# Fitting a nanobody to ribosomal protein L7Ae

A protein surface that mixes greasy and charged side chains poses an awkward problem: a binder has to cover the nonpolar parts without stranding polar groups away from water. This site on 50S ribosomal protein L7Ae, from Candidatus Woesearchaeota, is such a surface, with leucine, isoleucine and methionine lying among glutamates, threonines and a lysine.

Target: MVGKEISKEMVDKVLEAIEIAKTTGKIKKGTNETTKAVERGTAKLVAVAKDASPPEIVMHIPLLSEEKGILCVEIPSKEALGASAGIDVPTASVAIVQEGEAKKLIKEIVEKNKPAKKEEAQKEEAQKEEKKTE

Starting nanobody: DVQLVESGGGLVQPGGSLRLSCAASGFVSGLEFMGWFRQAPGKEREFIGAIIVDIGFTFYAVSEKGRFTISRDNSKNTLYLQMNSLRPEDTAVYYCAAWRENEGYGVTEYYWGQGTLVTVSS

Folding the sequences together gives this model.
């Protein structure tokens, strides 16, 4: 388990957000750069490949992300993750550090897949969200 | 090319402690991770833990159980493994490893030392 399991629709939105942020914002590719972005608190969203090999290279990322309050999601394929980051080879992890034009999309992804440590903001936002969804 | 030389292995009694060293030399610029593995006779290689060279962040395999501590001397490019409360099942050849993610992302090649034998026996 390398990140939060999410629906196929959300996987596609995460991959789209990475692609947009690559072009209009800033992303980090690979395990070392992703880890540094999480540790420094600059990552806005983290994606990790379910099929990363060997798994030792990514096993720390979801734990560190949760500690930092950063959403870390599981992507089924390192090939798909690499393609979204604009590279011809698989990658085990990607961090979005500047959203660029993906800001609304990233906000949607994060809101729908809230980290457990964001509960204190829930009561105010839940009241607003209930109004919007009706 | 990176060369890794382990030292500090030997015979130790159960409950004892041992500190392994791994000196890195050669083309060490750009190394991203250094870590320790071990292989007991008849078993597969087992990951112990690693340090991210750039930021000093350490992480360990779940099975480690808090008896082992990894540290690094930045000035000497030397990695350490402090092993406490040793048991006969810790008997293995201990390997230092280093790796980096190349432009090929997600797949890395390891650089390995020759290993140092640790024997835990009364």
């Amino acid at each position: 388990m390398v990140g939060k399991e999410i629906s196929k629709e959300m996987v596609d939105k995460v991959l789209e957000a990475i692609e947009i942020a690559k072009t209009t914002g800033k992303i980090k590719k690979g395990t070392n750069e992703t880890t540094k972005a999480v540790e420094r608190g600059t990552a806005k969203l983290v994606a990790v490949a379910k099929d990363a090999s060997p798994p030792e290279i990514v096993m720390h990322i979801p734990l560190l992300s949760e500690e930092k309050g950063i959403l870390c999601v599981e992507i089924p394929s390192k090939e798909a993750l690499g393609a979204s980051a604009g590279i011809d080879v698989p990658t085990a992890s990607v961090a979005i550090v500047q959203e660029g034009e993906a800001k609304k999309l990233i906000k949607e992804i994060v809101e729908k897949n809230k980290p457990a440590k964001k509960e204190e903001a829930q009561k105010e936002e839940a009241q607003k969200e209930e109004k919007k969804t009706e | 090319d990176v060369q890794l030389v382990e030292s500090g292995g030997g015979l130790v009694q159960p409950g004892g402690s041992l500190r392994l060293s791994c000196a890195a030399s050669g083309f060490v610029s750009g190394l991203e991770f250094m870590g320790w593995f071990r292989q007991a006779p008849g078993k597969e290689r087992e990951f112990i833990g690693a340090i991210i060279v750039d930021i000093g962040f350490t992480f360990y395999a779940v099975s480690e159980k808090g008896r082992f501590t990894i540290s690094r001397d930045n000035s000497k490019n030397t990695l350490y493994l402090q092993m406490n409360s040793l048991r006969p099942e810790d008997t293995a050849v201990y390997y230092c490893a280093a790796w980096r993610e190349n432009e090929g992302y997600g797949v890395t090649e390891y650089y390995w030392g020759q290993g140092t034998l640790v024997t835990v026996s009364s």

All structures and effects on binding were computed from models of the complex, and none was measured. Numbering runs sequentially along each chain and follows no antibody scheme.

## Round 1: F57N

The binder's Phe57, in the CDR2 loop, rested against the target's His60 and Leu64. After F57N, the predicted interface was plausibly as stable as before.

Asparagine only grazed the target's Glu39 and Leu64, which suggests that the ring contributed little in this version of the complex. Phe57 stayed.

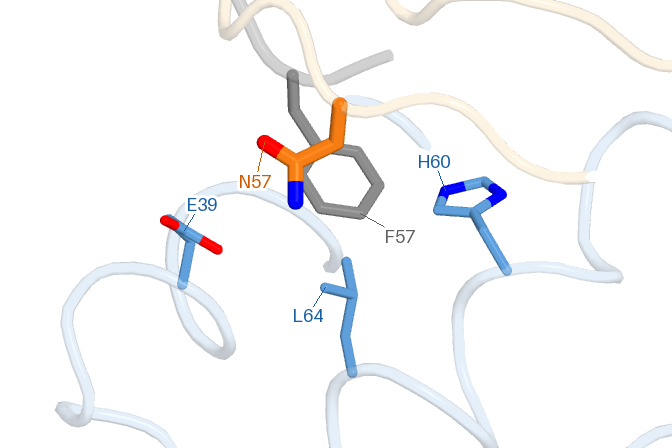
F57N, with the old side chain in gray, the new one in orange and the target's Glu39, His60 and Leu64 in blue. Dashes in these pictures mark polar contacts in a single prediction; the text counts only contacts that most of the models share.

## Round 2: I52V

Ile52, also in CDR2, touched the target's Thr35. Against the best design so far, I52V gave stronger predicted binding and was kept.

Valine, one carbon smaller, met the target's His60 instead. The binder's Ile55 and Phe57 reached the target's Leu64 and Leu63 respectively, and its Tyr110 hydrogen-bonded to target Glu56. A salt bridge from binder Asp54 to target Lys36 was lost. The smaller side chain may have let CDR2 settle against the target helix.

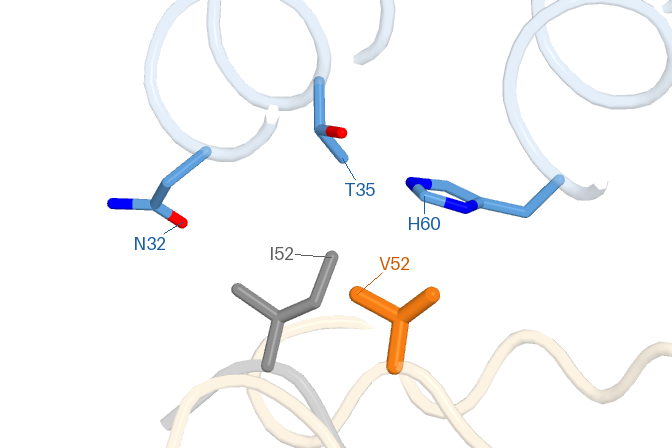
I52V with the target's Asn32, Thr35 and His60.

## Round 3: F59E

CDR2's Phe59 lay against the target's Met59 and His60. F59E was predicted to reduce affinity sharply and was discarded.

Glutamate still touched that histidine and hydrogen-bonded to its backbone, but it left Met59, and CDR2's newly gained leucine contacts disappeared. A hydrogen bond probably could not repay the cost of putting a charge on a largely nonpolar patch.

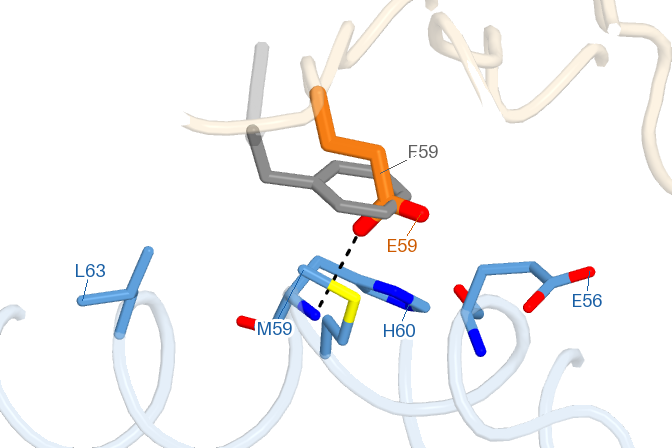
F59E with the target's Glu56, Met59, His60 and Leu63.

## Round 4: I55K

Ile55 in CDR2 contacted the target's Glu39 and Leu64. The computed outcome of I55K for engagement of the target was a large loss, so isoleucine stayed.

The mutant could not be placed reliably on the target, leaving no contacts to explain the result. A nearby glutamate was apparently not enough to make lysine a good fit.

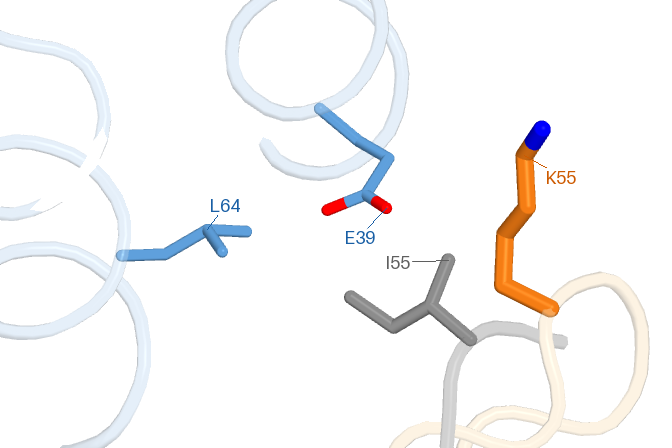
I55K with the target's Glu39 and Leu64.

## Round 5: Y105F

Tyr105, in the binder's CDR3 loop, leaned on the target's Val89. With Y105F, predicted affinity held.

Phenylalanine made the same contact, suggesting that the hydroxyl mattered little against this nonpolar loop residue. The mutation was not carried forward.

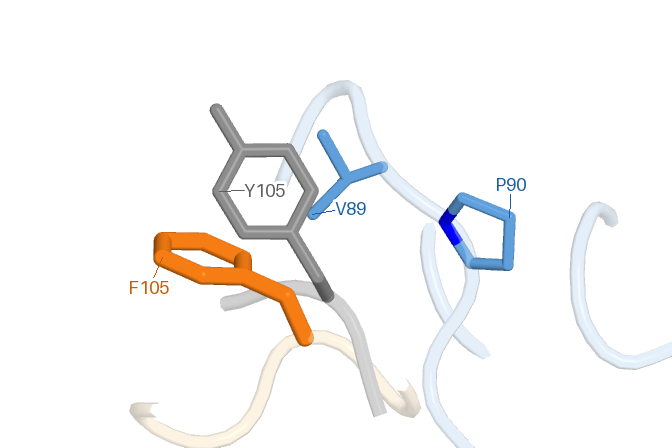
Y105F with the target's Val89 and Pro90.

## Round 6: G104I

CDR3's Gly104 lightly brushed the target's Val89 and Pro90. After G104I, the modelled interface was plausibly about as stable, and glycine was retained.

Isoleucine only skimmed Val89, so its bulk seemed to find little to cover. The salt bridge to target Lys36 returned, while the binder's Ile55 and Tyr105 lost the target's Leu64 and Val89 respectively.

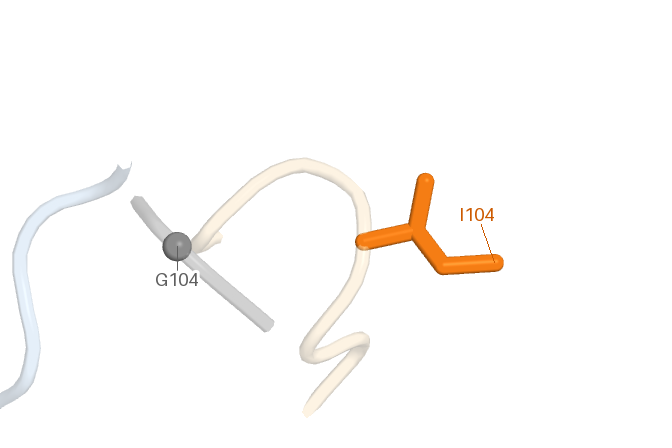
G104I, with the old binder laid onto the new pose.

## Round 7: F59L

F59L put a smaller hydrophobic side chain where CDR2's Phe59 met the target's Met59 and His60. Predicted binding was weaker than in the best design so far, and Phe59 remained.

Leucine kept both partners and added target Leu63, but the binder's Ile55 and Tyr105 again lost their nonpolar contacts. Leucine cost less than glutamate had, suggesting that both hydrophobicity and the ring's shape mattered.

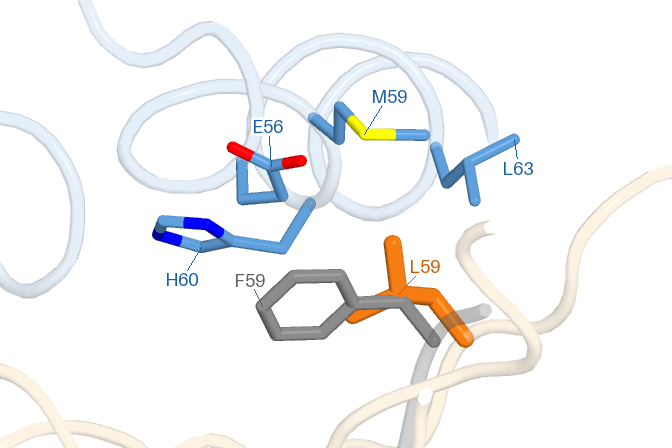
F59L with the target's Glu56, Met59, His60 and Leu63.

## Round 8: T108V

Thr108 in CDR3 sat against the target's Ile57. T108V was predicted to enhance affinity and was carried forward.

Valine covered the target's Pro54 as well as Ile57, and a backbone hydrogen bond formed between binder Gly104 and target Gly30. Exchanging a hydroxyl for a methyl preserved the branched shape and probably suited the nonpolar neighbours better.

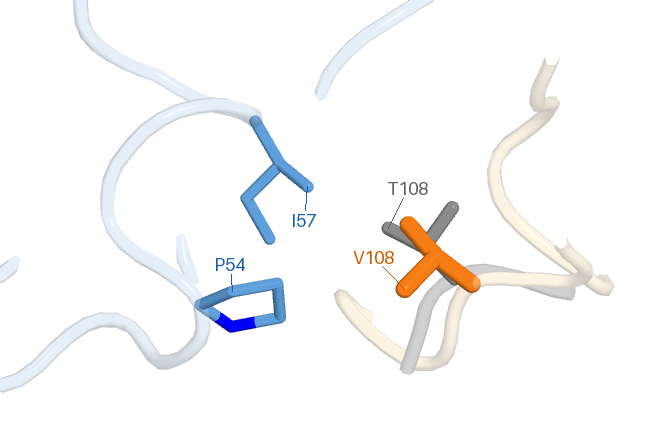
T108V with the target's Pro54 and Ile57.

## Round 9: I55N

I55N placed an amide where CDR2's Ile55 touched the target's Glu39 and Leu64. The predicted outcome was a large loss of engagement, and the mutation was dropped.

Asparagine hydrogen-bonded to Glu39 but no longer reached Leu64. Together with the lysine result, this suggested that nonpolar contact mattered more here than a polar partner for the glutamate.

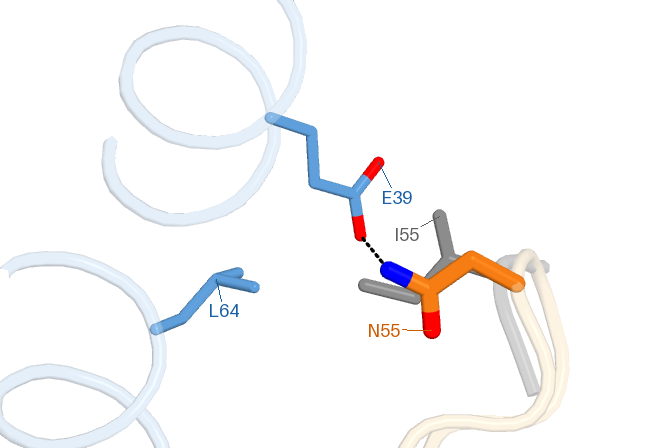
I55N with the target's Glu39 and Leu64.

## Round 10: W99F

CDR3's Trp99 contacted the target's Glu56. As a result of W99F, predicted affinity increased, making this the best design so far.

Phenylalanine kept Glu56 and reached target Ile57, as did the binder's Phe33 and Glu101. Binder Gly104 switched its backbone hydrogen bond from target Gly30 to Thr91, while Glu101 let go of the target's Gly30 and Asn32. The smaller ring may have allowed the loops to close around Ile57.

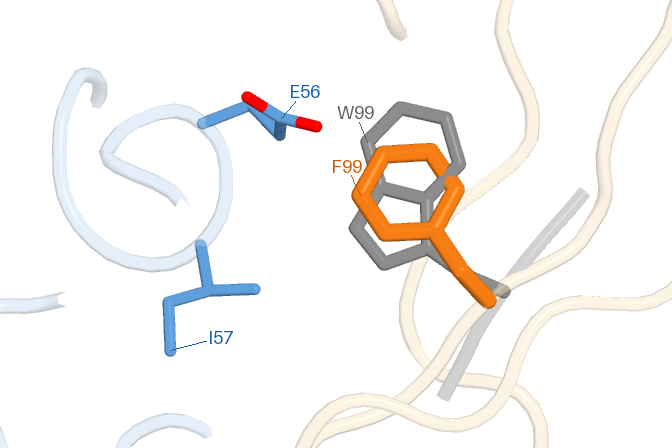
W99F with the target's Glu56 and Ile57.

## Round 11: E109Y

Glu109 in CDR3 had no consistent partner on the target. After E109Y, the modelled interface was plausibly less stable, so glutamate stayed.

Tyrosine found no lasting partner either. The binder's Phe99 lost the target's Glu56 and Ile57, and its Glu101 left Ile57 while regaining a hydrogen bond to target Asn32. The effect was presumably indirect, perhaps through the loop's shape.

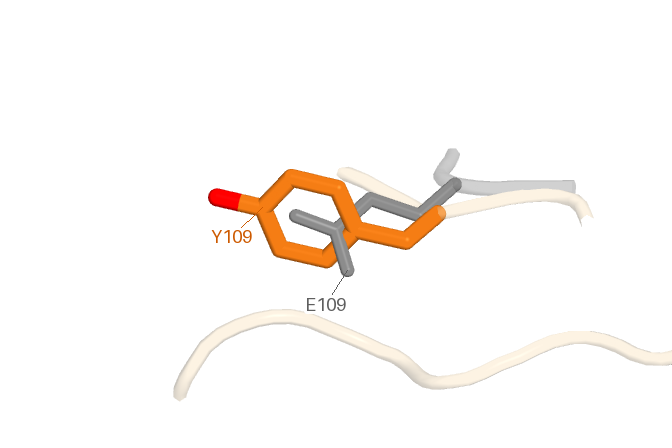
E109Y, with the old binder laid onto the new pose.

## Round 12: E101R

CDR3's Glu101 hydrogen-bonded to the backbone and side chain of the target's Thr31 and also touched its Ile57. Compared with the best design so far, E101R gave far weaker predicted binding and was rejected.

Arginine made only glancing contact with Thr31, and the binder's Phe33 lost that residue. The threonine probably needed a hydrogen-bond acceptor, which arginine's side chain could not supply.

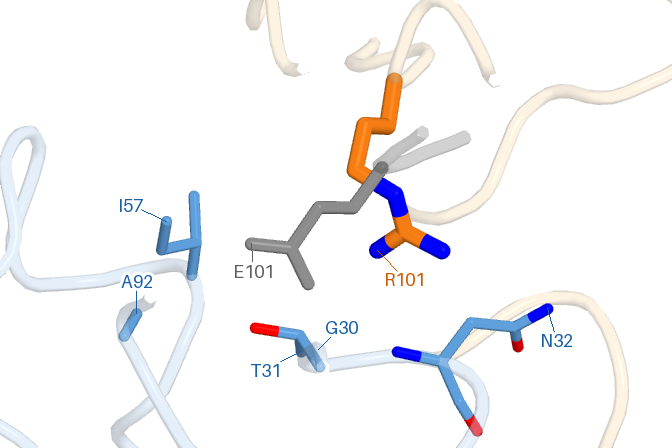
E101R with the target's Gly30, Thr31, Asn32, Ile57 and Ala92.

## Round 13: E32D

The binder's Glu32, in CDR1, lay against the target's Asn32. E32D was predicted to be strongly affinity-reducing and was not kept.

Aspartate retained the charge and the contact. Binder Gly104 lost its hydrogen bond to target Thr91, while binder Glu101 gained one to the Asn32 backbone. These small shifts did not explain so large a drop.

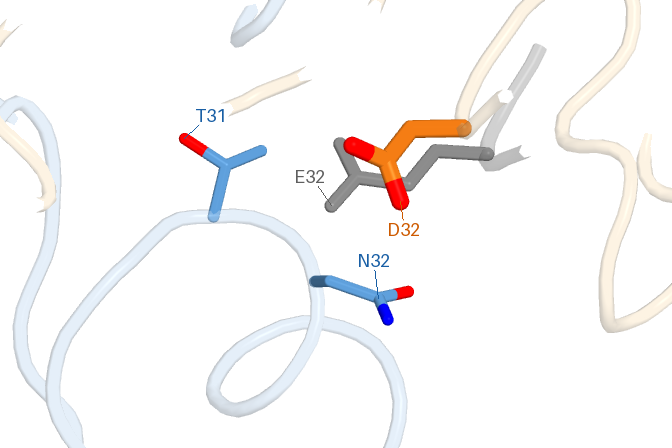
E32D with the target's Thr31 and Asn32.

## Round 14: F57N

F57N was tried on the updated design, where CDR2's Phe57 touched the target's His60, Leu63 and Leu64. The computed outcome for engagement was a large loss, so the ring stayed.

Asparagine scarcely reached Leu64, and the binder shifted, losing contacts with the target's Ile57 and Met59. The same mutation had been neutral in round 1, so the intervening mutations had probably made the interface more dependent on this ring.

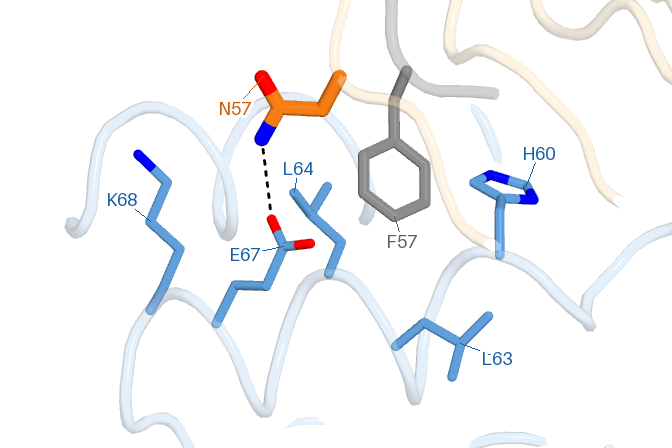
F57N with the target's His60, Leu63, Leu64, Glu67 and Lys68.

## Round 15: F57L

F57L put an aliphatic side chain where the binder's Phe57 covered the target's His60, Leu63 and Leu64. As a result, predicted affinity fell steeply, and the mutation was discarded.

Leucine only brushed the target's Thr35 and Leu64, and binder Ile55 lost Leu64. New polar links from binder Asp54 to the target's Asn32 and Lys36 did not compensate. Hydrophobicity alone seemed insufficient without the ring's breadth.

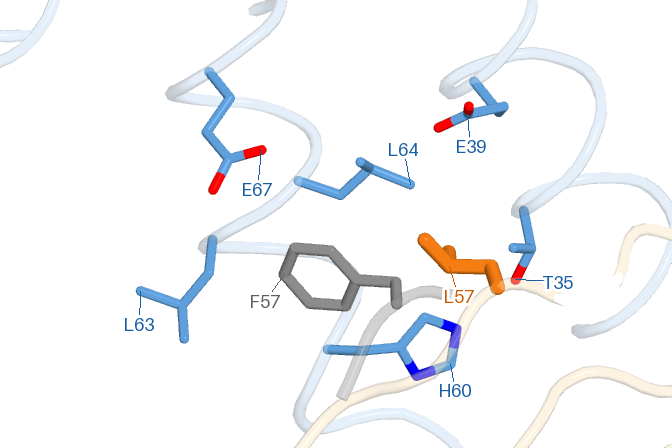
F57L with the target's Thr35, Glu39, His60, Leu63, Leu64 and Glu67.

## What this target wants from a binder

The best design overall carried I52V, T108V and W99F. It was predicted to bind far better than the starting nanobody, with moderate confidence in the modelled interface.

Final nanobody: DVQLVESGGGLVQPGGSLRLSCAASGFVSGLEFMGWFRQAPGKEREFIGAIVVDIGFTFYAVSEKGRFTISRDNSKNTLYLQMNSLRPEDTAVYYCAAFRENEGYGVVEYYWGQGTLVTVSS

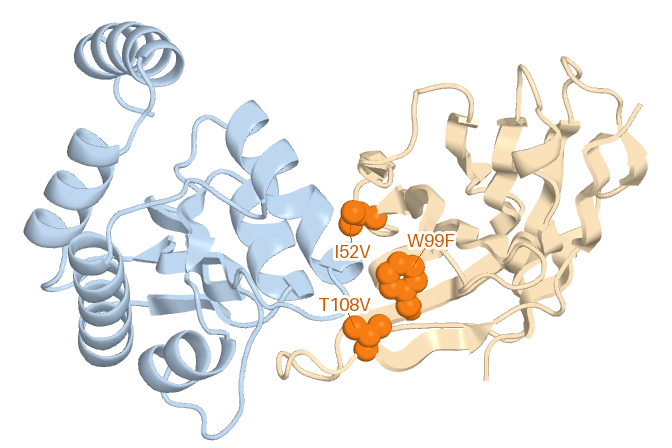
The final complex, with the target in pale blue, the binder in pale orange and the side chains changed by I52V, T108V and W99F as orange spheres.

The predictions favored a nonpolar CDR2 face over the target's Met59, His60, Leu63 and Leu64, with aromatic rings at binder positions 57 and 59, isoleucine at 55 and a compact valine at 52. Around the target's Pro54 and Ile57, they favored the binder's nonpolar Val108 and its Phe99, a smaller ring than the original tryptophan.

Among polar residues, they favored an acceptor such as glutamate at binder position 101, facing target Thr31, and glutamate over aspartate at binder position 32. Hydrogen bonds from the binder's Gly104 backbone and Tyr110 to the target's Thr91 and Glu56 accompanied the gains, though their contributions were never isolated. The hydroxyl of binder Tyr105 looked dispensable when tested.

The predictions argued against polar or charged replacements on the improved CDR2 face, even those that gained a hydrogen bond, and against trading its rings for leucine. They also disfavored reversing the charge at binder position 101 and placing tyrosine at 109, despite that position's lack of lasting contact with the target.